# Redesigning a minibinder against a PEGA domain-containing protein

The target is a bacterial PEGA domain-containing protein.

Target sequence: MMRNCLSTILLLGILTGCDGSTGPVMCTKELRFGIQMEVVNAESGNPSAAGATMTLNEGAYFESIVGIEDNSMLVGAPERAGTYIVTVARSGYHTWVQTDVAVTADECHVQTVLLRAELEPI

Starting binder sequence: MSLVEEIIEYLKKQEDLEEALYYFFLGYKEYMAWFRSQGKGSEEDFIKVRQEFHRVFNVLHIELLKREANQ

The predicted pose of the binder on its target:
């Protein structure tokens, strides 16, 4: 076992030596959001993010943000991978909901999911 | 001026806003880990603090996009 263990380690090292660990991984110093949300009026198509509240839920994790300007994206899940239930609510509109929103990440950053909430006026 | 507004104004003065926002996020992670480790906060308390930090993230993301559009 001890002698065979040494030979096995060498063989495994050779077989796995081409798996791509050839240099240092340098992550960019930037904050990426897991979710970017465009908010529009479903009837007119006009940007409608001002006063809209986006929420993200994953188990006990909860995140909420209120839009400031109509013509802005809402952002969430900063560098946080997960599977979210996402809502967008605004006074005068039916609440928009999407379940099973999966945000993935590589070793450096999340992969941003672009979403579009078309809010239906009440 | 609230603490959130002071943080936003401070970060907007940084030469490299993208990098400043990145380091602010790292500080946020450390703060939330510390806060949770104290055993004194409820989930509601964590949510309220998170909302304050995420307001900073959203406001400065808008600022960053405006700067990129003016290049």
């Amino acid at each position: 076992m001890m002698r065979n263990c040494l030979s096995t380690i060498l063989l495994l090292g050779i077989l796995t030596g081409c798996d791509g660990s050839t240099g240092p991984v340098m992550c960019t110093k930037e904050l990426r959001f897991g979710i970017q949300m465009e908010v529009v009026n479903a009837e007119s198509g006009n940007p409608s993010a001002a006063g809209a509240t986006m929420t993200l839920n994953e188990g006990a994790y909860f995140e909420s943000i209120v839009g400031i300007e109509d013509n802005s994206m809402l952002v969430g899940a900063p560098e946080r991978a997960g599977t979210y239930i996402v809502t967008v609510a605004r006074s005068g509109y039916h609440t928009w909901v999407q379940t099973d929103v999966a945000v993935t990440a590589d070793e450096c950053h999340v992969q941003t999911v672009l979403l579009r909430a078309e809010l239906e006026p009440i | 001026m609230s603490l959130v507004e002071e943080i936003i104004e401070y970060l907007k003065k940084q030469e490299d806003l993208e990098e400043a926002l990145y380091y602010f996020f790292l500080g946020y992670k450390e703060y939330m880990a510390w806060f949770r480790s104290q055993g004194k906060g409820s989930e509601e308390d964590f949510i309220k603090v998170r909302q304050e930090f995420h307001r900073v993230f959203n406001v400065l993301h808008i600022e960053l996009l405006k700067r990129e559009a003016n290049q």

All structures and binding effects here are computed rather than measured, so experiments could tell a different story.

## Round 1: E43V, R50V, R55L

These replacements swap charged side chains on binder helix 3 for hydrophobic ones. R50 lies against target Y61 and hydrogen-bonds to the backbone of target F62, while E43 and R55 only graze target A60 and I65, respectively.

Predicted affinity is much lower, and the variant cannot be placed reliably. Valine cannot supply R50's hydrogen bond, which is one possible cause. The starting design remains the parent sequence.

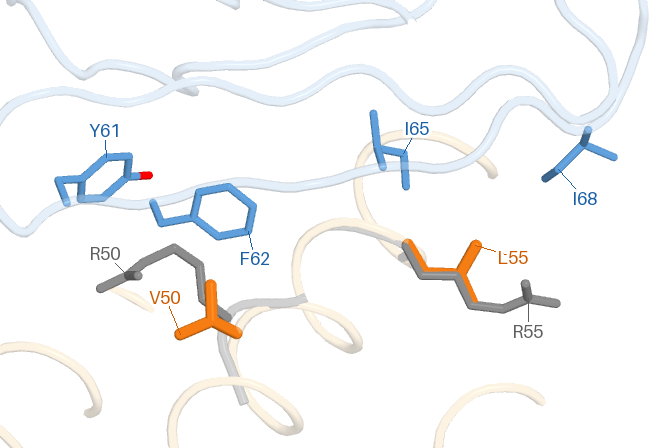
R50V and R55L overlaid on the parent pose near target Y61, F62, I65 and I68, with old side chains gray, new ones orange and target residues blue. The close-ups each come from a single predicted structure, whose polar contacts are dashed; only those that persist from model to model count as bonds in the text.

## Round 2: Q38E

Q38, on binder helix 2, has no lasting contact with the target. The replacement is predicted to be neutral. Glutamate finds no partner either, which probably explains why the added charge matters little, and it is not kept.

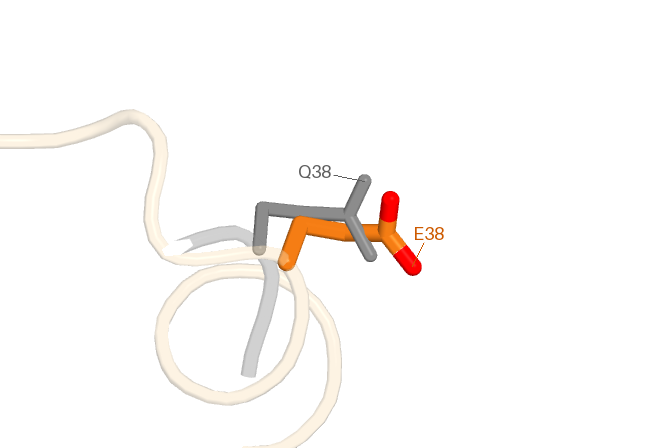
Q38E, with no target residue near enough to draw.

## Round 3: Y22F, R50I, H54R

Y22 on binder helix 2 rests against target K29 and E30. On helix 3, R50 touches target Y61 and F62, while H54 hydrogen-bonds to target E63 and meets P78.

The variant comes out far behind in the prediction, with no dependable binding mode, and is dropped. Disrupted hydrogen bonding at binder positions 50 and 54 is plausible, but the replacements cannot be judged separately.

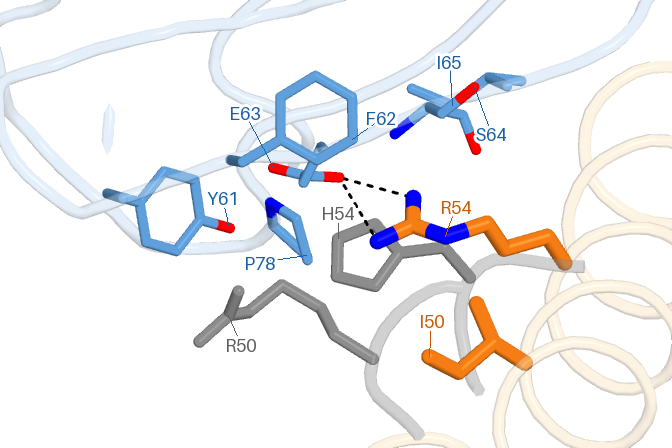
H54R and R50I beside target Y61, F62, E63 and P78.

## Round 4: I62Q

Binder I62, late in helix 3, sits against target S72. With glutamine there, predicted affinity is higher.

Q62 hydrogen-bonds to the backbone of target M73. Binder H61 also gains a hydrogen bond to target Q36, and binder L65 settles against M73. An amide can pair with this loop's backbone as isoleucine cannot, which may seat the helix better. This becomes the parent sequence.

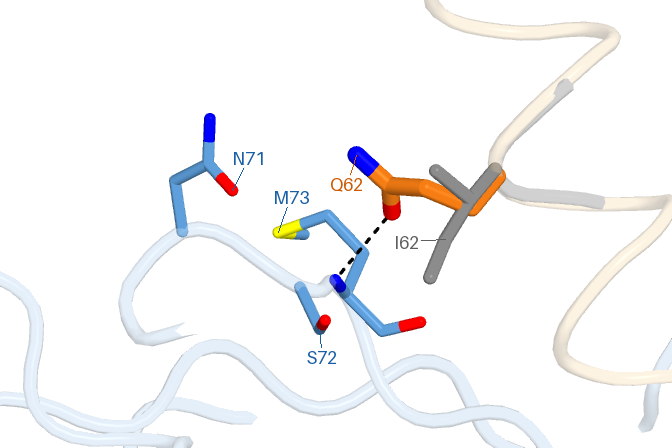
I62Q near target N71, S72 and M73, with the old binder overlaid on the new pose.

## Round 5: I7R, R50K, F57Y

I7 on binder helix 1 has no regular partner, and R50 contacts target Y61 and F62. F57, on helix 3, covers the hydrophobic target residues L31, F33 and P78.

The predicted effect is strongly negative, so the parent sequence stands. No trustworthy complex emerges to explain it, though a hydroxyl may be unwelcome on that nonpolar patch.

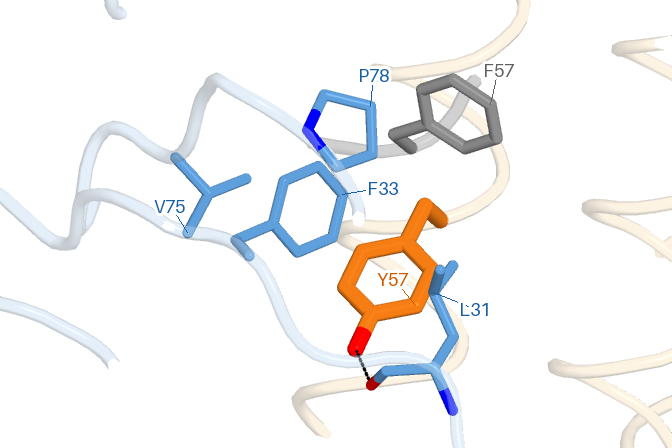
F57Y among target L31, F33, V75 and P78.

## Round 6: N58Q

N58 on binder helix 3 touches target I65 and V75 and hydrogen-bonds to the V75 backbone. Predicted affinity is essentially unchanged.

The longer amide bonds to the backbones of target M73 and V75 and lies against I65 and L74. However, the contacts that binder H61 and L65 gained in round 4 disappear, so gains and losses may cancel. The parent sequence keeps N58.

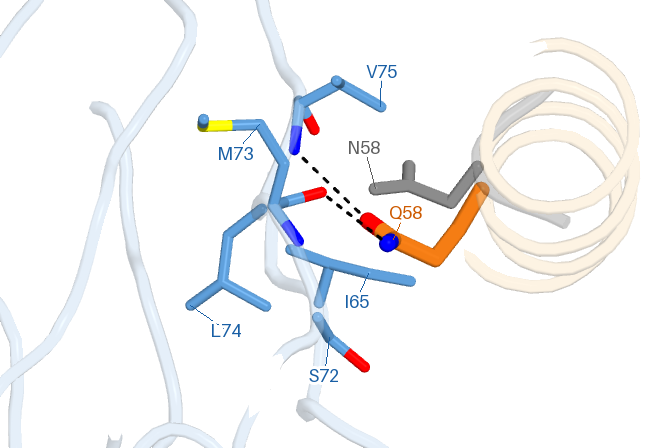
N58Q alongside target I65, M73, L74 and V75.

## Round 7: R50Q

Binder R50, which touches target Y61 and bonds to the F62 backbone, now changes alone. The replacement is expected to hurt and is set aside.

Glutamine keeps the backbone bond but leans on target E63 instead of Y61, while binder Q51 meets target S64. In this background, those contacts apparently do not make up for arginine's long side chain lying against an aromatic residue.

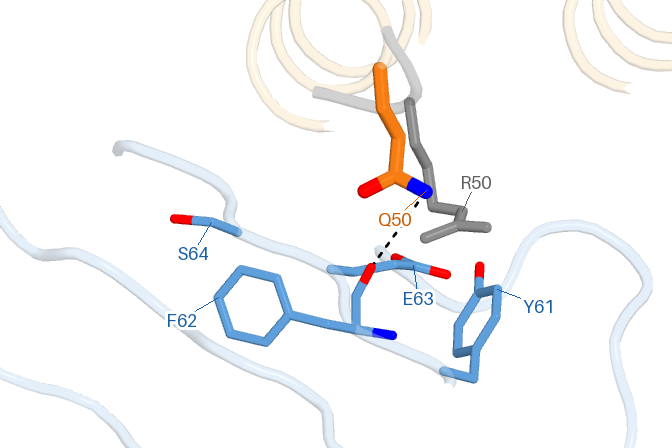
R50Q with target Y61, F62, E63 and S64.

## Round 8: F57Y

This adds only a hydroxyl to the binder ring covering target L31, F33 and P78. It is predicted to be strongly deleterious.

Tyrosine contacts target F33 and V75 and hydrogen-bonds to the V75 backbone. The binder shifts, picking up target L6, I9 and L10, while binder L21, H54 and N58 lose target L31, P78 and I65, respectively. Accommodating the hydroxyl seems to pull the interface out of register, and F57 stays.

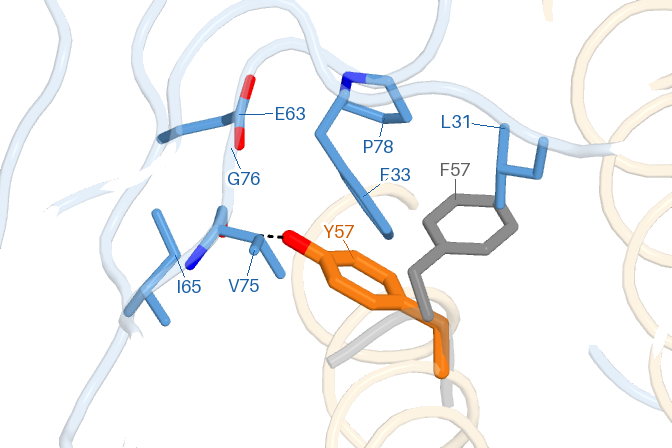
F57Y surrounded by target L31, F33, I65, V75 and P78.

## Round 9: F25W

F25 on binder helix 2 nestles against target L31, P78 and E79. Predicted affinity is far lower with tryptophan, which is discarded.

The new ring touches the same residues, though binder K66 loses its salt bridge to target E69. The contacts hardly explain so large a drop, but the bulkier ring may fit awkwardly.

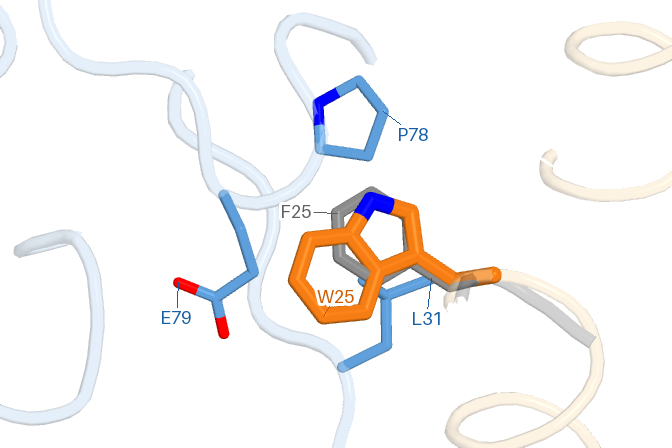
F25W against target L31, P78 and E79.

## Round 10: F25Y, F53E, Q62V

Binder F25 contacts target L31, P78 and E79, F53 on helix 3 has no consistent partner, and Q62 bonds to the target M73 backbone. Together the replacements are expected to hurt badly, and none is kept.

Y25 retains the ring's contacts, E53 stays unengaged, and V62 trades the hydrogen bond for contact with target S72. That lost bond may contribute, as may a charge at position 53 disturbing the binder's own packing.

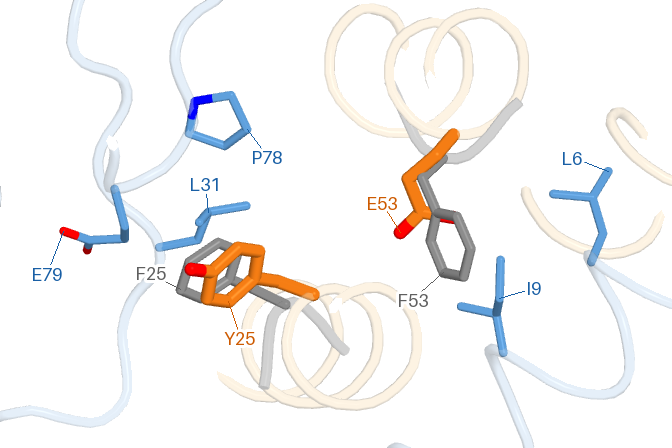
F25Y and F53E with target L6, I9, L31, P78 and E79.

## Round 11: F57M

A flexible chain replaces the binder ring that spans target L31, F33 and P78. The prediction puts this variant far behind the parent sequence.

Methionine reaches L31 and F33 but misses P78. Binder E19, L21 and H54 lose interactions with target K29, L31 and E63, respectively, while helix 1 picks up target L6 and L10. Hydrophobicity alone seems insufficient without phenylalanine's shape, so F57 is retained.

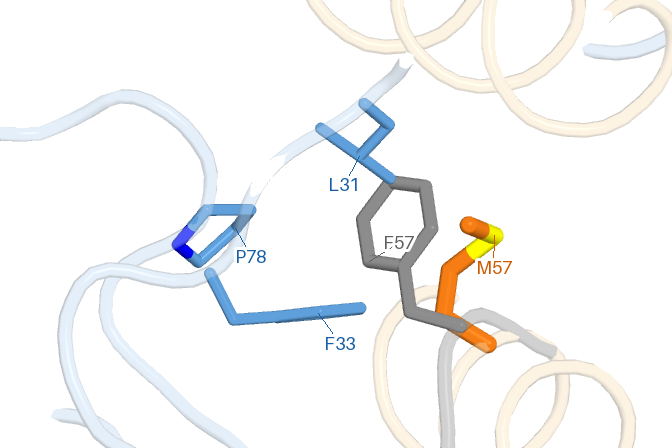
F57M beside target L31, F33 and P78.

## Round 12: F53V, H54E, H61V

On binder helix 3, F53 has no stable target contact, H54 bonds to target E63, and H61 bonds to target Q36 while touching F33 and V75. The predicted effect is large and negative, leaving the parent sequence in place.

The binder moves, losing contacts with target K29 and E30. E54 forms a salt bridge with target R80, V61 meets target F33, I65 and P78, and V53 brushes target L6 and I9. Repulsion between E54 and target E63 could drive the move, although no variant isolates it.

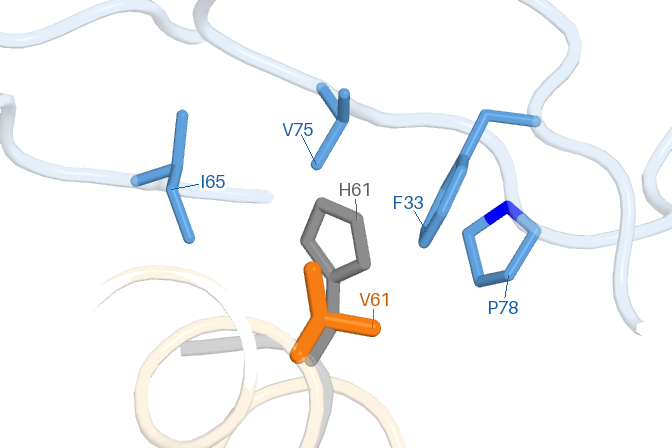
H61V near target F33, I65, V75 and P78, with the old binder overlaid on the new pose.

## Round 13: Y23D, R50Q, N58Q

Y23 on binder helix 2 touches and hydrogen-bonds to target K29. R50 engages target Y61 and F62, and N58 engages target I65 and V75. The combination is predicted to be beneficial and becomes the parent sequence.

D23 forms a salt bridge with target K29. Q50 bonds to the backbones of target F62 and S64, and binder Q51 also bonds to S64. Q58 bonds to target S72 and the backbones of V66 and I68. Meanwhile, binder Q62 loses its backbone bond, and H54 and F57 lose target P78.

Alone, R50Q is predicted to hurt and N58Q to be neutral. The new charge pair may outweigh that cost, or the glutamines may work better together. Y23D is never tried alone, so the credit belongs to the set.

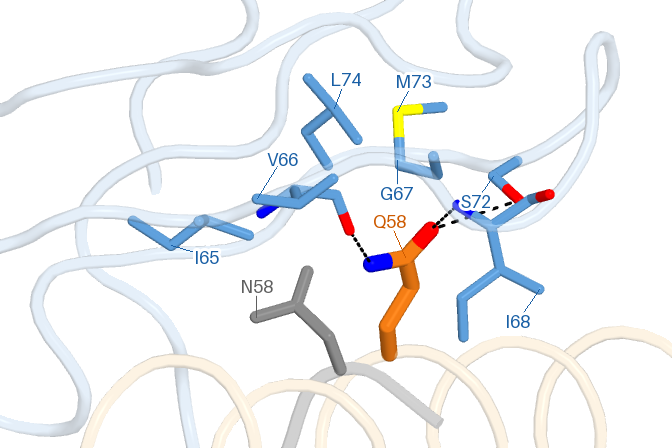
N58Q beside target I65, V66, I68 and S72.

## Round 14: E18S, F25Y, Q62L

E18 on binder helix 2 sits near the like-charged target E30, F25 contacts target L31, P78 and E79, and Q62 now lacks a steady partner. The variant comes out level in the prediction and is not adopted.

S18 bonds to the target K29 backbone, Y25 keeps its packing and adds a bond to the target P78 backbone, and L62 stays unengaged. The new bonds may merely replace bonds to water, or opposing effects may cancel.

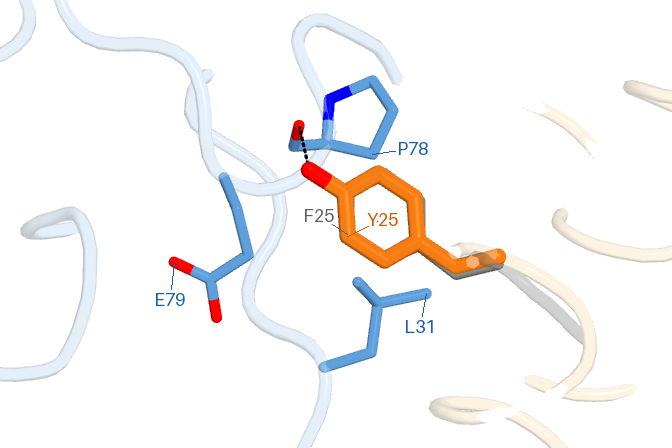
F25Y next to target L31, P78 and E79.

## Round 15: F25L, F57Y, Q62S

Binder F25 rests on target L31, P78 and E79, F57 rests on target L31 and F33, and Q62 is free. Predicted affinity is much lower, and the parent sequence stays.

In a shifted complex, L25 moves to target F33, Y57 to target F33 and V75, and S62 bonds to target E69 and N71. Binder E19 loses its salt bridge to target K29. Changing both rings probably loosens the fit around L31, though F57Y alone is already predicted to be very costly.

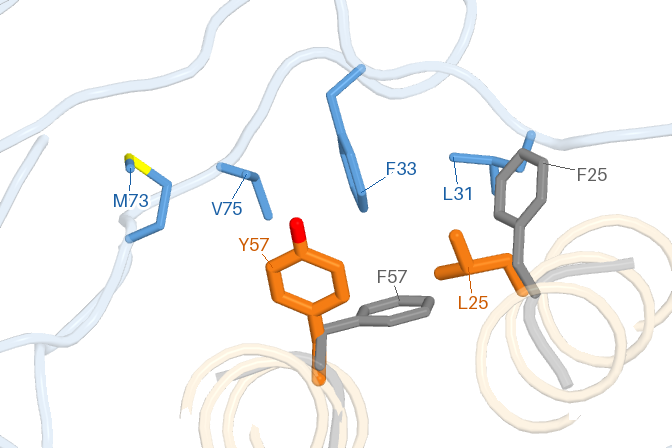
F57Y and F25L near target L31, F33, M73 and V75, with the old binder overlaid on the new pose.

## Round 16: Y22E, F57Y, Q58W

Binder Y22 lies against target K29 and L31, F57 against target L31 and F33, and Q58 bonds to target V66, I68 and S72. This set is predicted to be highly deleterious and is dropped.

No convincing complex results, so the cause is uncertain. F57Y is again a suspect, and tryptophan is unlikely to reproduce glutamine's hydrogen bonds.

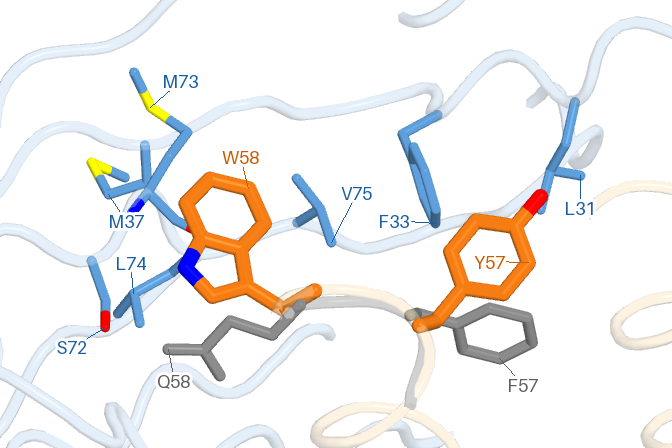
Q58W and F57Y overlaid on the parent pose near target L31, F33, S72 and V75.

## What the predictions favor

The best design comes from round 13 and carries Y23D, R50Q, N58Q and I62Q. Its predicted affinity is much higher than the starting binder's, and its interface is modelled with confidence.

Final binder sequence: MSLVEEIIEYLKKQEDLEEALYDFFLGYKEYMAWFRSQGKGSEEDFIKVQQEFHRVFQVLHQELLKREANQ

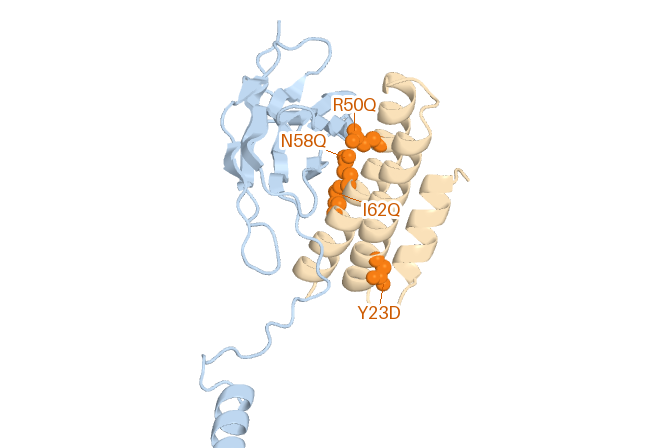
The final complex, with the target pale blue, the binder pale orange and side chains that differ from the start as orange spheres.

The predictions favor a hydrophobic center in which binder L21, Y22, F25 and F57 surround target L31. Position 57 prefers phenylalanine to tyrosine or methionine. Position 25 does well with phenylalanine, tolerates tyrosine in one combination and fares poorly with tryptophan.

Around that center, the favored side chains are polar. Acidic binder residues at 19 and 23 pair with target K29, and histidines at 54 and 61 bond to target E63 and Q36. Glutamines at 50 and 58 reach the target backbone, with a predicted benefit seen only together and alongside D23. Glutamine at 62 is predicted to help while it reaches target M73, and seems less important afterwards.

The predictions argue against reshaping the ring at 57 and, less directly, against hydrophobic residues at 50 or charged ones at 54. They also warn against gaining a hydrogen bond at the price of shifting the binder away from its fit around target L31.